Interviewer: What is the target?

Designer: Bacterial thioredoxin 2, from a family of redox proteins. The site surrounds its Trp-Cys-Gly-Pro-Cys motif and the adjoining helix.

Interviewer: The target sequence is: MSGKYFEATDQNFQAEILNSDKVALVDFWAAWCGPCMMLGPVIEELAGDYEGKAIIAKLNVDENPNTAGQYGIRSIPTMLIIKGGKVVDQMVGALPKNMIAKKLDEHIG

The starting design, a 71-residue minibinder, is: DKSVEELMIEYIIRILLSMKENGYNYLEKVIKYIFREFVKAIGIKFSKKELEELEKEFIKKFKELAKIILQ

Here is the predicted structure of the unmutated complex.
Amino acid sequence: MSGKYFEATDQNFQAEILNSDKVALVDFWAAWCGPCMMLGPVIEELAGDYEGKAIIAKLNVDENPNTAGQYGIRSIPTMLIIKGGKVVDQMVGALPKNMIAKKLDEHIG
Amino acid sequence: DKSVEELMIEYIIRILLSMKENGYNYLEKVIKYIFREFVKAIGIKFSKKELEELEKEFIKKFKELAKIILQ
Repeated sequence: MSGKYFEATDQNFQAEILNSDKVALVDFWAAWCGPCMMLGPVIEELAGDYEGKAIIAKLNVDENPNTAGQYGIRSIPTMLIIKGGKVVDQMVGALPKNMIAKKLDEHIG
Repeated sequence: DKSVEELMIEYIIRILLSMKENGYNYLEKVIKYIFREFVKAIGIKFSKKELEELEKEFIKKFKELAKIILQ
């Protein structure tokens, strides 16, 4: 089921992503990126599926360059899985939902 | 100053060119997602009825241009 993802920004990333006790998936994207658009509906479905279980977030790299730079994002889409304030996994490119869910499940437990 | 139609066409062409370069195809749900991002990007407020009509036009134009660009 589709759900509402969290909008991560340079201003809220520390408090809402890094300091959270939940595992977070962060999709780094931009509005003019075609492959990023392939992930859009997938991220919305994951947000619904993982409501209460993990934070599912998107961060626009054009609007939030400090965070993108901090994590060395060189290509988009890139998804980071963050747990306990640290990057624990990375996925590059538009991947199928089941692959993303499998990696996310590996870190939640 | 560009019209909404001109902005729409430019946005669609740039997205399709990026998809062509990366070898991706589209599905209907992707087109609807792209439409929502277009509306956010131009920053114009529309009523619900206006959005429904604009979405239909966006989908139609997207498919027309995709035939030309993606072949």

How do they meet?

Designer: The binder's first two helices and connecting loop cover target Trp32, Gly34, Pro35, Met37 and Met38, with polar contacts around them. All structures and outcomes here come from computation, with no experimental check. Each variant is compared with the parent sequence, the best design so far.

Interviewer: What do L7K, M19L and I34T do? Binder Leu7 has no steady contact, Met19 rests on target Gly34 and Met38, and Ile34 on target Met37.

Designer: Predicted affinity rises sharply, and this becomes the parent sequence. Leu19 also reaches target Pro35, Thr34 keeps Met37, and Lys7 stays clear. Leucine may fit this shallow surface more snugly, but no substitution can be credited alone.

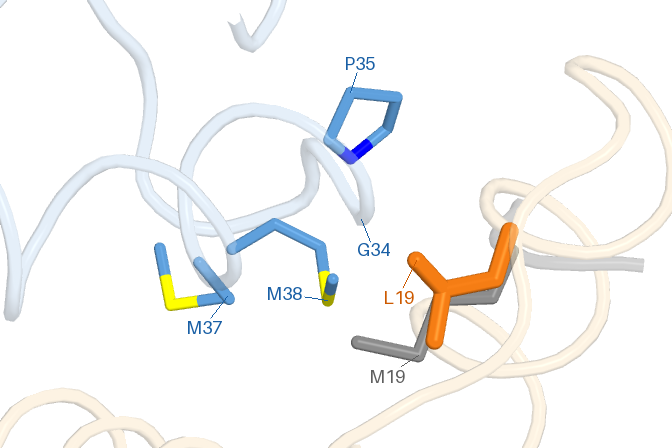
M19L beside target Gly34, Pro35, Met37 and Met38, with the old side chain gray, the new orange and target residues blue. Each close-up shows one of several predicted models, with close polar atoms joined by dashes; the text goes by what most predictions agree on, which may be fewer bonds.

Interviewer: And I15E, L19I and R36K? Binder Ile15 contacts target Trp32, Gly34 and Met37, Leu19 covers Gly34, Pro35 and Met38, and Arg36 forms a salt bridge with Glu44.

Designer: They are predicted to be severely damaging, leaving no reliable binding arrangement. Burying glutamate's charge against nonpolar groups is one plausible cause.

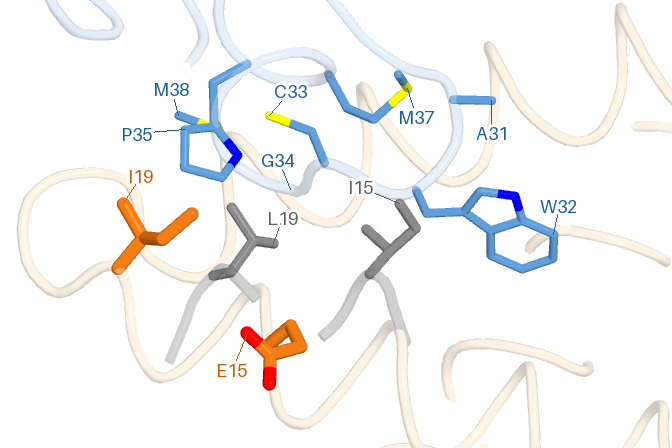
I15E and L19I overlaid on the parent's pose, near target Trp32, Gly34, Met37 and Met38.

Interviewer: What about Y26E, V30M and E37Y? Binder Tyr26 grazes target Met38, Val30 sits against Met37 and Met38, and Glu37 against Trp29 and Met37.

Designer: This variant ranks far worse, and its placement is uncertain. Larger side chains at 30 and 37 may crowd the target's Met37.

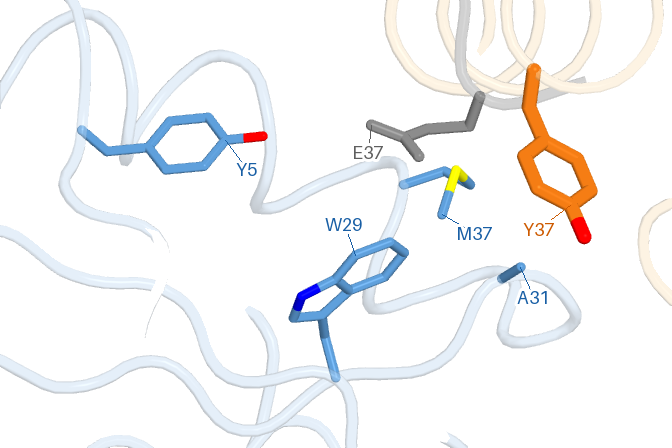
E37Y overlaid on the parent's pose, near target Tyr5, Trp29 and Met37.

Interviewer: Take Y11R with R36M. Binder Tyr11 lies against target Ala31 and Trp32 and hydrogen-bonds to Ala31's backbone, while Arg36 pairs with Glu44.

Designer: Computed binding goes down. Arg11 only brushes target Ala31, and uncharged Met36 only brushes Glu44. The lost ring packing, hydrogen bond and salt bridge could all contribute.

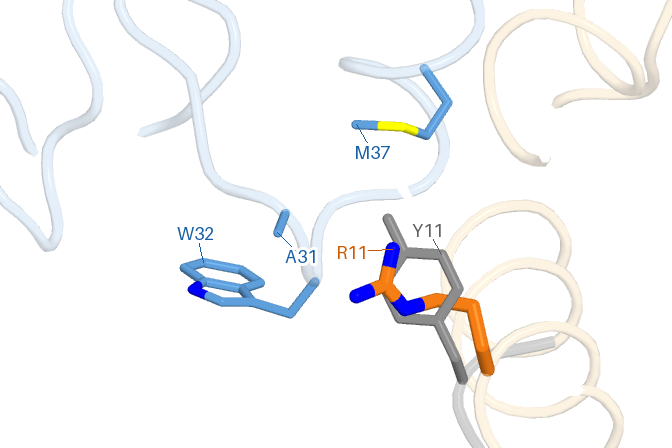
Y11R beside target Ala31, Trp32 and Met37.

Interviewer: How do Y24L, L27F and R36L fare? In the binder's loop, Tyr24 contacts target Pro35 and Ala94, and Leu27 skims Met38; Arg36 has its salt bridge.

Designer: Predicted affinity falls steeply, and no convincing complex emerges. Leucine offers neither tyrosine's flat ring nor arginine's charge, which may explain it.

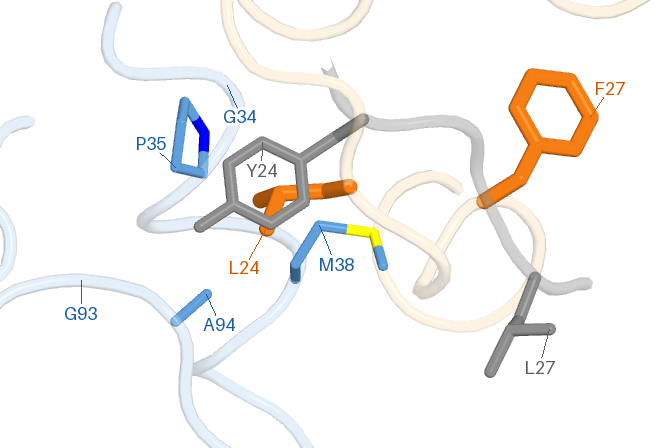
Y24L and L27F overlaid on the parent's pose, near target Pro35, Met38 and Ala94.

Interviewer: Consider I15A, K29Y and I59E. Binder Ile15 lies on the central patch, Lys29 touches target Pro41 and pairs with Glu45, and Ile59, in helix three, has no lasting contact.

Designer: The variant ranks much worse, without a dependable pose. Alanine probably leaves a gap, tyrosine cannot form the salt bridge, and Glu59 might unsettle the binder's own fold.

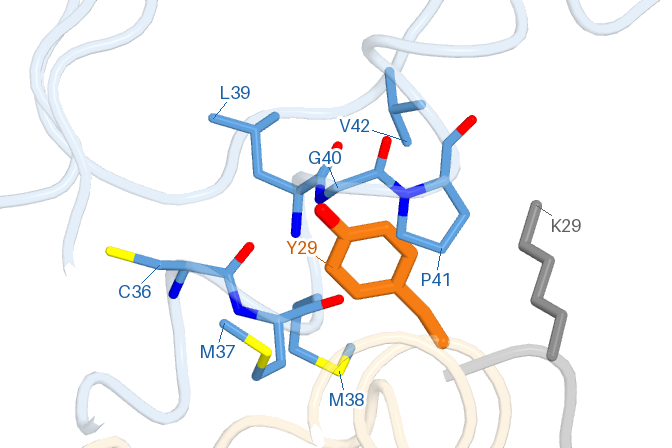
K29Y overlaid on the parent's pose, near target Gly40, Pro41 and Val42.

Interviewer: And N22L with V30L? Binder Asn22 rests on target Pro35, and Val30 on both methionines.

Designer: Computed binding drops a long way, and the docking becomes uncertain. Valine's space may be too tight for leucine, although N22L could be responsible instead.

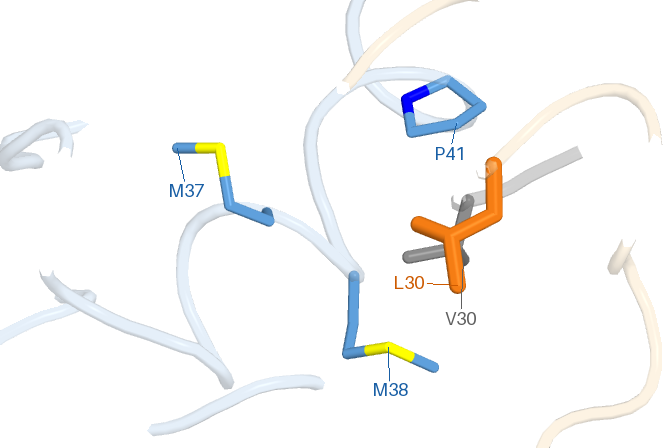
V30L near target Met37, Met38 and Pro41.

Interviewer: What of Y11S and L27M? Binder Tyr11 has its hydrogen bond and ring contacts at target Ala31 and Trp32, and Leu27 is just within reach of Met38.

Designer: The pair is predicted to be very damaging. Ser11 only grazes target Trp32, Cys33 and Gly34, and Met27 has no steady contact. The binder shifts, gaining contacts such as Lys7 with target Trp32, but losing Ile15's contact there and Ser18's hydrogen bond to Gly34. Tyr11 may therefore help fix the orientation.

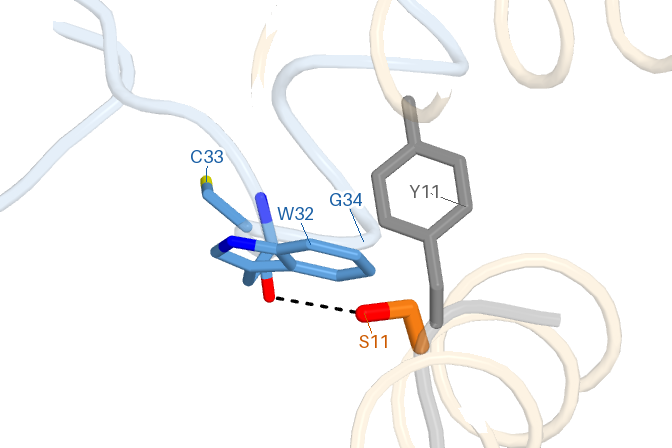
Y11S near target Trp32, Cys33 and Gly34, with the old binder overlaid on the new pose.

Interviewer: What happens with L19A and K29E? Binder Leu19 spans target Gly34, Pro35 and Met38, and Lys29 meets Pro41 and Glu45.

Designer: Predicted affinity falls. Ala19 reaches only target Gly34, while Glu29 brushes Pro41 and loses the salt bridge. Binder Tyr26 gains a hydrogen bond to target Gly34's backbone and packing on Met38, apparently too little to offset the smaller side chain and reversed charge.

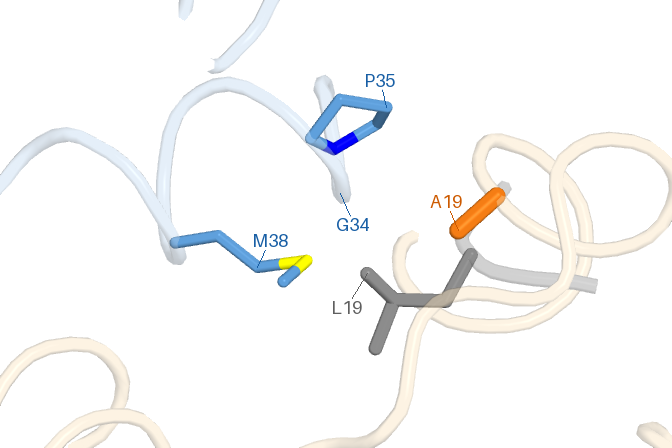
L19A beside target Gly34, Pro35 and Met38.

Interviewer: And L27S with A41K? Binder Leu27 hardly touches target Met38, and Ala41, in helix two, makes no steady contact.

Designer: These are predicted to be advantageous, and the variant becomes the parent sequence. Ser27 stays off the target, and Lys41 just reaches its Ala31. Such faint contacts don't explain the gain.

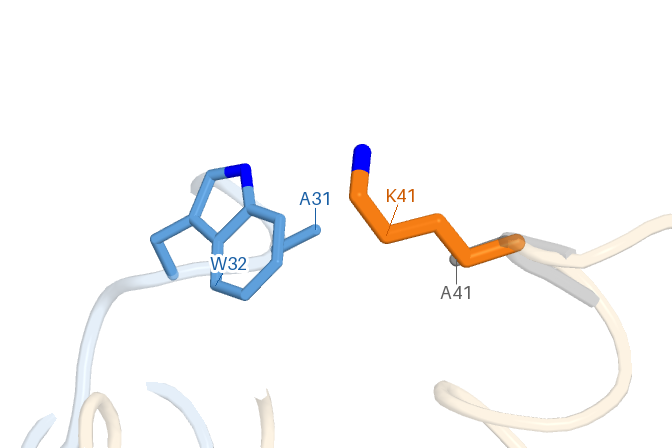
A41K near target Ala31 and Trp32.

Interviewer: How about I15L and E37D? Binder Ile15 contacts target Trp32, Gly34 and Met37, and Glu37 lies along Trp29 and Met37.

Designer: The result ranks far worse. Leu15 keeps only target Met37, and the shorter Asp37 makes glancing contacts. Binder Tyr11 and Lys40 also lose their hydrogen bonds to target Ala31 and Tyr5. Shape and reach seem to matter even when the chemistry is conserved.

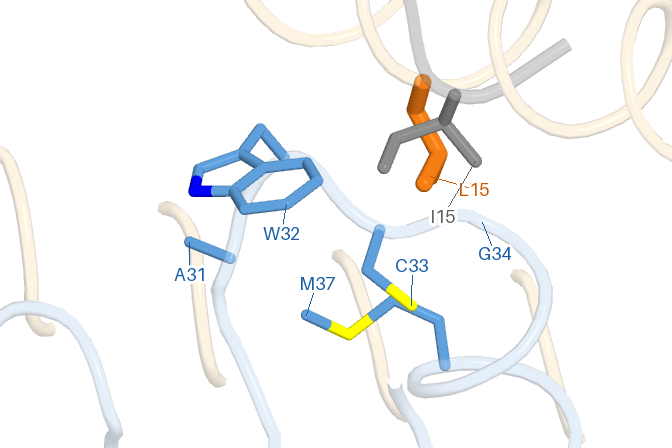
I15L beside target Trp32, Gly34 and Met37.

Interviewer: What about R14K, L17N and E53K? Binder Arg14 skims target Trp32, while Leu17 and Glu53 have no regular contact.

Designer: They are predicted to be tolerated, ranking about the same, so the parent sequence stays. Lys14 settles against target Trp32, and the others remain clear. These positions probably lie outside the crucial surface.

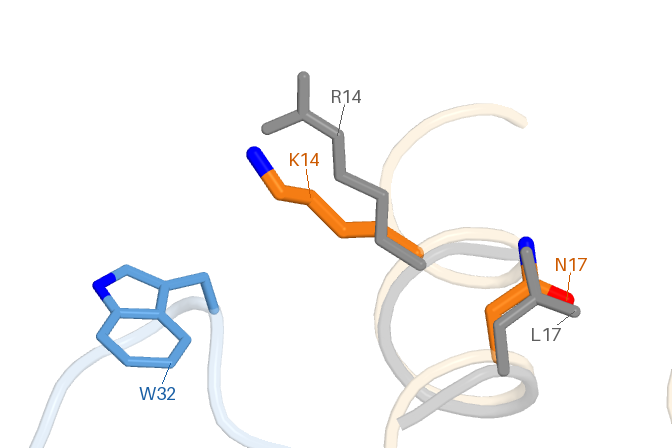
R14K and L17N, with target Trp32.

Interviewer: Take N22D and E37G. Binder Asn22 contacts target Pro35, and Glu37 contacts Trp29 and Met37.

Designer: Computed binding goes down sharply. Asp22 still meets target Pro35, but Gly37 loses its contacts, and binder Lys40 trades target Tyr5 for a salt bridge with Glu7. Glycine removes packing and may loosen the helix, though the new charge at 22 could also hurt.

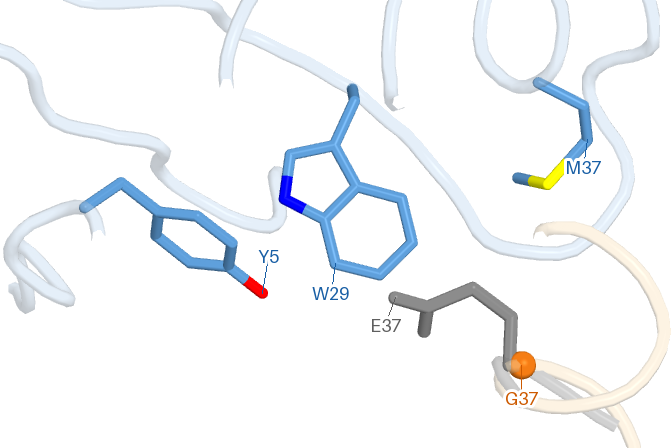
E37G near target Tyr5, Trp29 and Met37.

Interviewer: And R14E, V30S and Y33A? Binder Arg14 grazes target Trp32, and Val30 contacts the methionines. Tyr33 lies across target Met37, Gly40, Pro41 and Glu44 and hydrogen-bonds to Lys58.

Designer: Predicted affinity plunges, with no trustworthy pose. Removing the broad ring and nonpolar valine probably strips away much of helix two's packing.

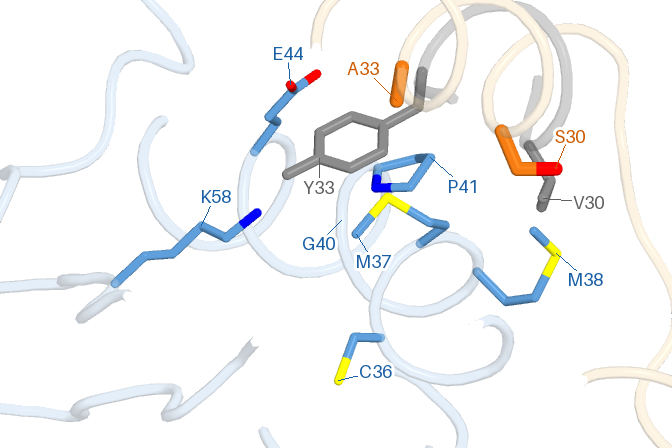
Y33A and V30S overlaid near target Met37, Met38, Pro41 and Lys58.

Interviewer: What do S18N, N22M and Y24I do? Binder Ser18 hydrogen-bonds to target Gly34's backbone, and Asn22 touches Pro35. In this parent sequence, Tyr24 covers target Pro35, Met38 and Ala94 and hydrogen-bonds to Ala94's backbone.

Designer: They rank much worse. Asn18 keeps the hydrogen bond and adds packing on target Gly34, and Met22 keeps Pro35. Ile24 retains Pro35 and Met38 but loses Ala94 entirely, suggesting that tyrosine's length and hydroxyl matter.

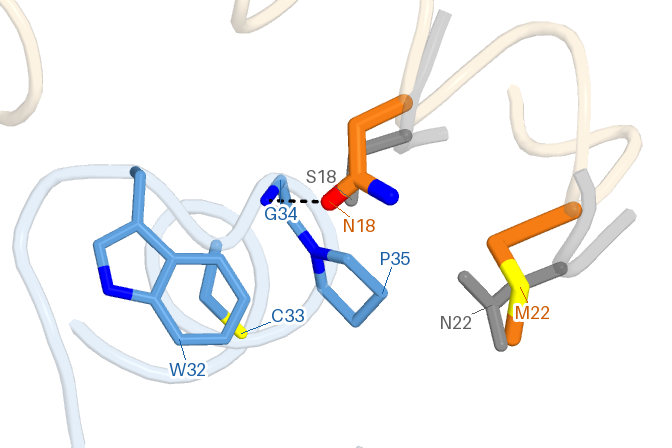
S18N and N22M beside target Cys33, Gly34 and Pro35.

Interviewer: How do R14E, L19F and T34L compare? Binder Arg14 brushes target Trp32, Leu19 contacts Gly34 and Met38, and Thr34 contacts Met37.

Designer: The combination is predicted to be heavily damaging, and the binder cannot be placed with confidence. Phenylalanine and leucine may overfill their spaces, and the charge reversal may add to the cost.

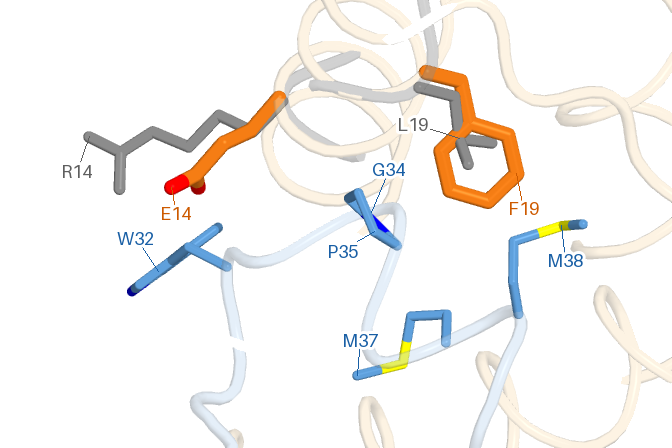
L19F and R14E overlaid on the parent's pose, near target Trp32, Gly34 and Met38.

Interviewer: And R14L with I15V? Binder Arg14 lightly touches target Trp32, while Ile15 sits firmly against Trp32, Gly34 and Met37.

Designer: Computed binding falls markedly. Leu14 rests on target Trp32 and binder Ser18 gains Cys33, but Val15 only grazes its neighbours. One carbon shorter than isoleucine, it probably underfills the space.

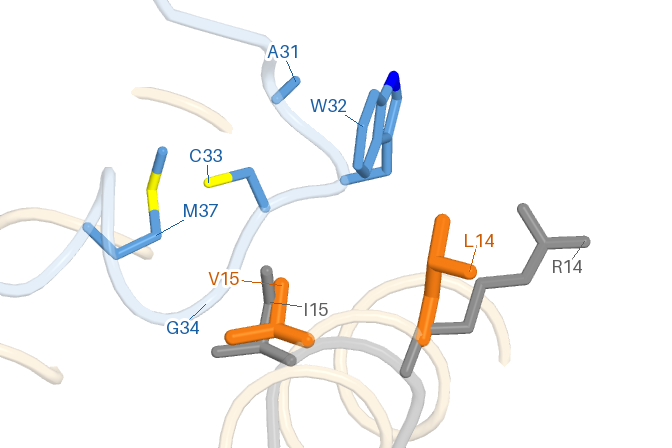
I15V and R14L beside target Trp32, Gly34 and Met37.

Interviewer: What about R36N and K40A? Binder Arg36 pairs with target Glu44, and Lys40 hydrogen-bonds to Tyr5.

Designer: This variant ranks worse. Neither replacement holds a steady contact, presumably because both are too short to reach those polar partners.

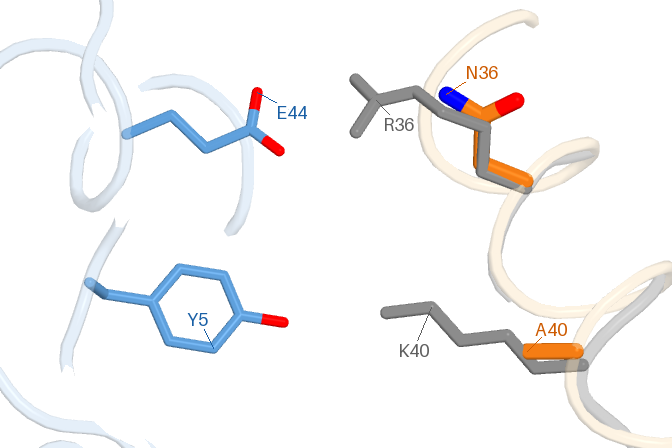
K40A and R36N near target Tyr5 and Glu44.

Interviewer: Which design is best overall?

Designer: The one carrying L7K, M19L, L27S, I34T and A41K. It ranks far better than the start and has a confidently predicted interface.

Its sequence is: DKSVEEKMIEYIIRILLSLKENGYNYSEKVIKYTFREFVKKIGIKFSKKELEELEKEFIKKFKELAKIILQ

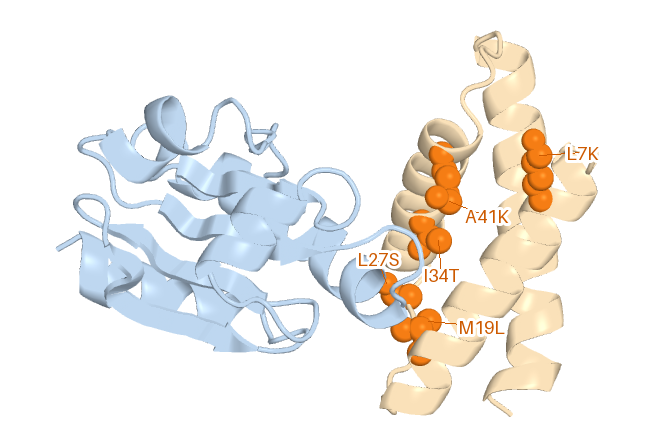
The final complex, with the target pale blue, the binder pale orange and side chains differing from the start as orange spheres.

Interviewer: So what does this target want from a binder?

Designer: The predictions favor closely fitted side chains over target Trp32, Gly34, Pro35, Met37 and Met38: binder Ile15, Leu19 and Val30, with Thr34 and the long Glu37 beside them. Binder tyrosines at 11, 24 and 33 combine packing with hydrogen bonds to target Ala31, Ala94 and Lys58, while small polar Ser18 and Asn22 meet target Gly34 and Pro35. At the rim, long, positive binder residues Lys29, Arg36 and Lys40 reach target Glu45, Glu44 and Tyr5.

Since substitutions always come in groups, individual roles remain inferences. Still, the modelled results argue against resizing or charging the central nonpolar residues, replacing those tyrosines, shortening Glu37 or removing the rim's positive charges. They favor keeping that fit and exploring peripheral binder positions such as 7, 17, 27, 41 and 53.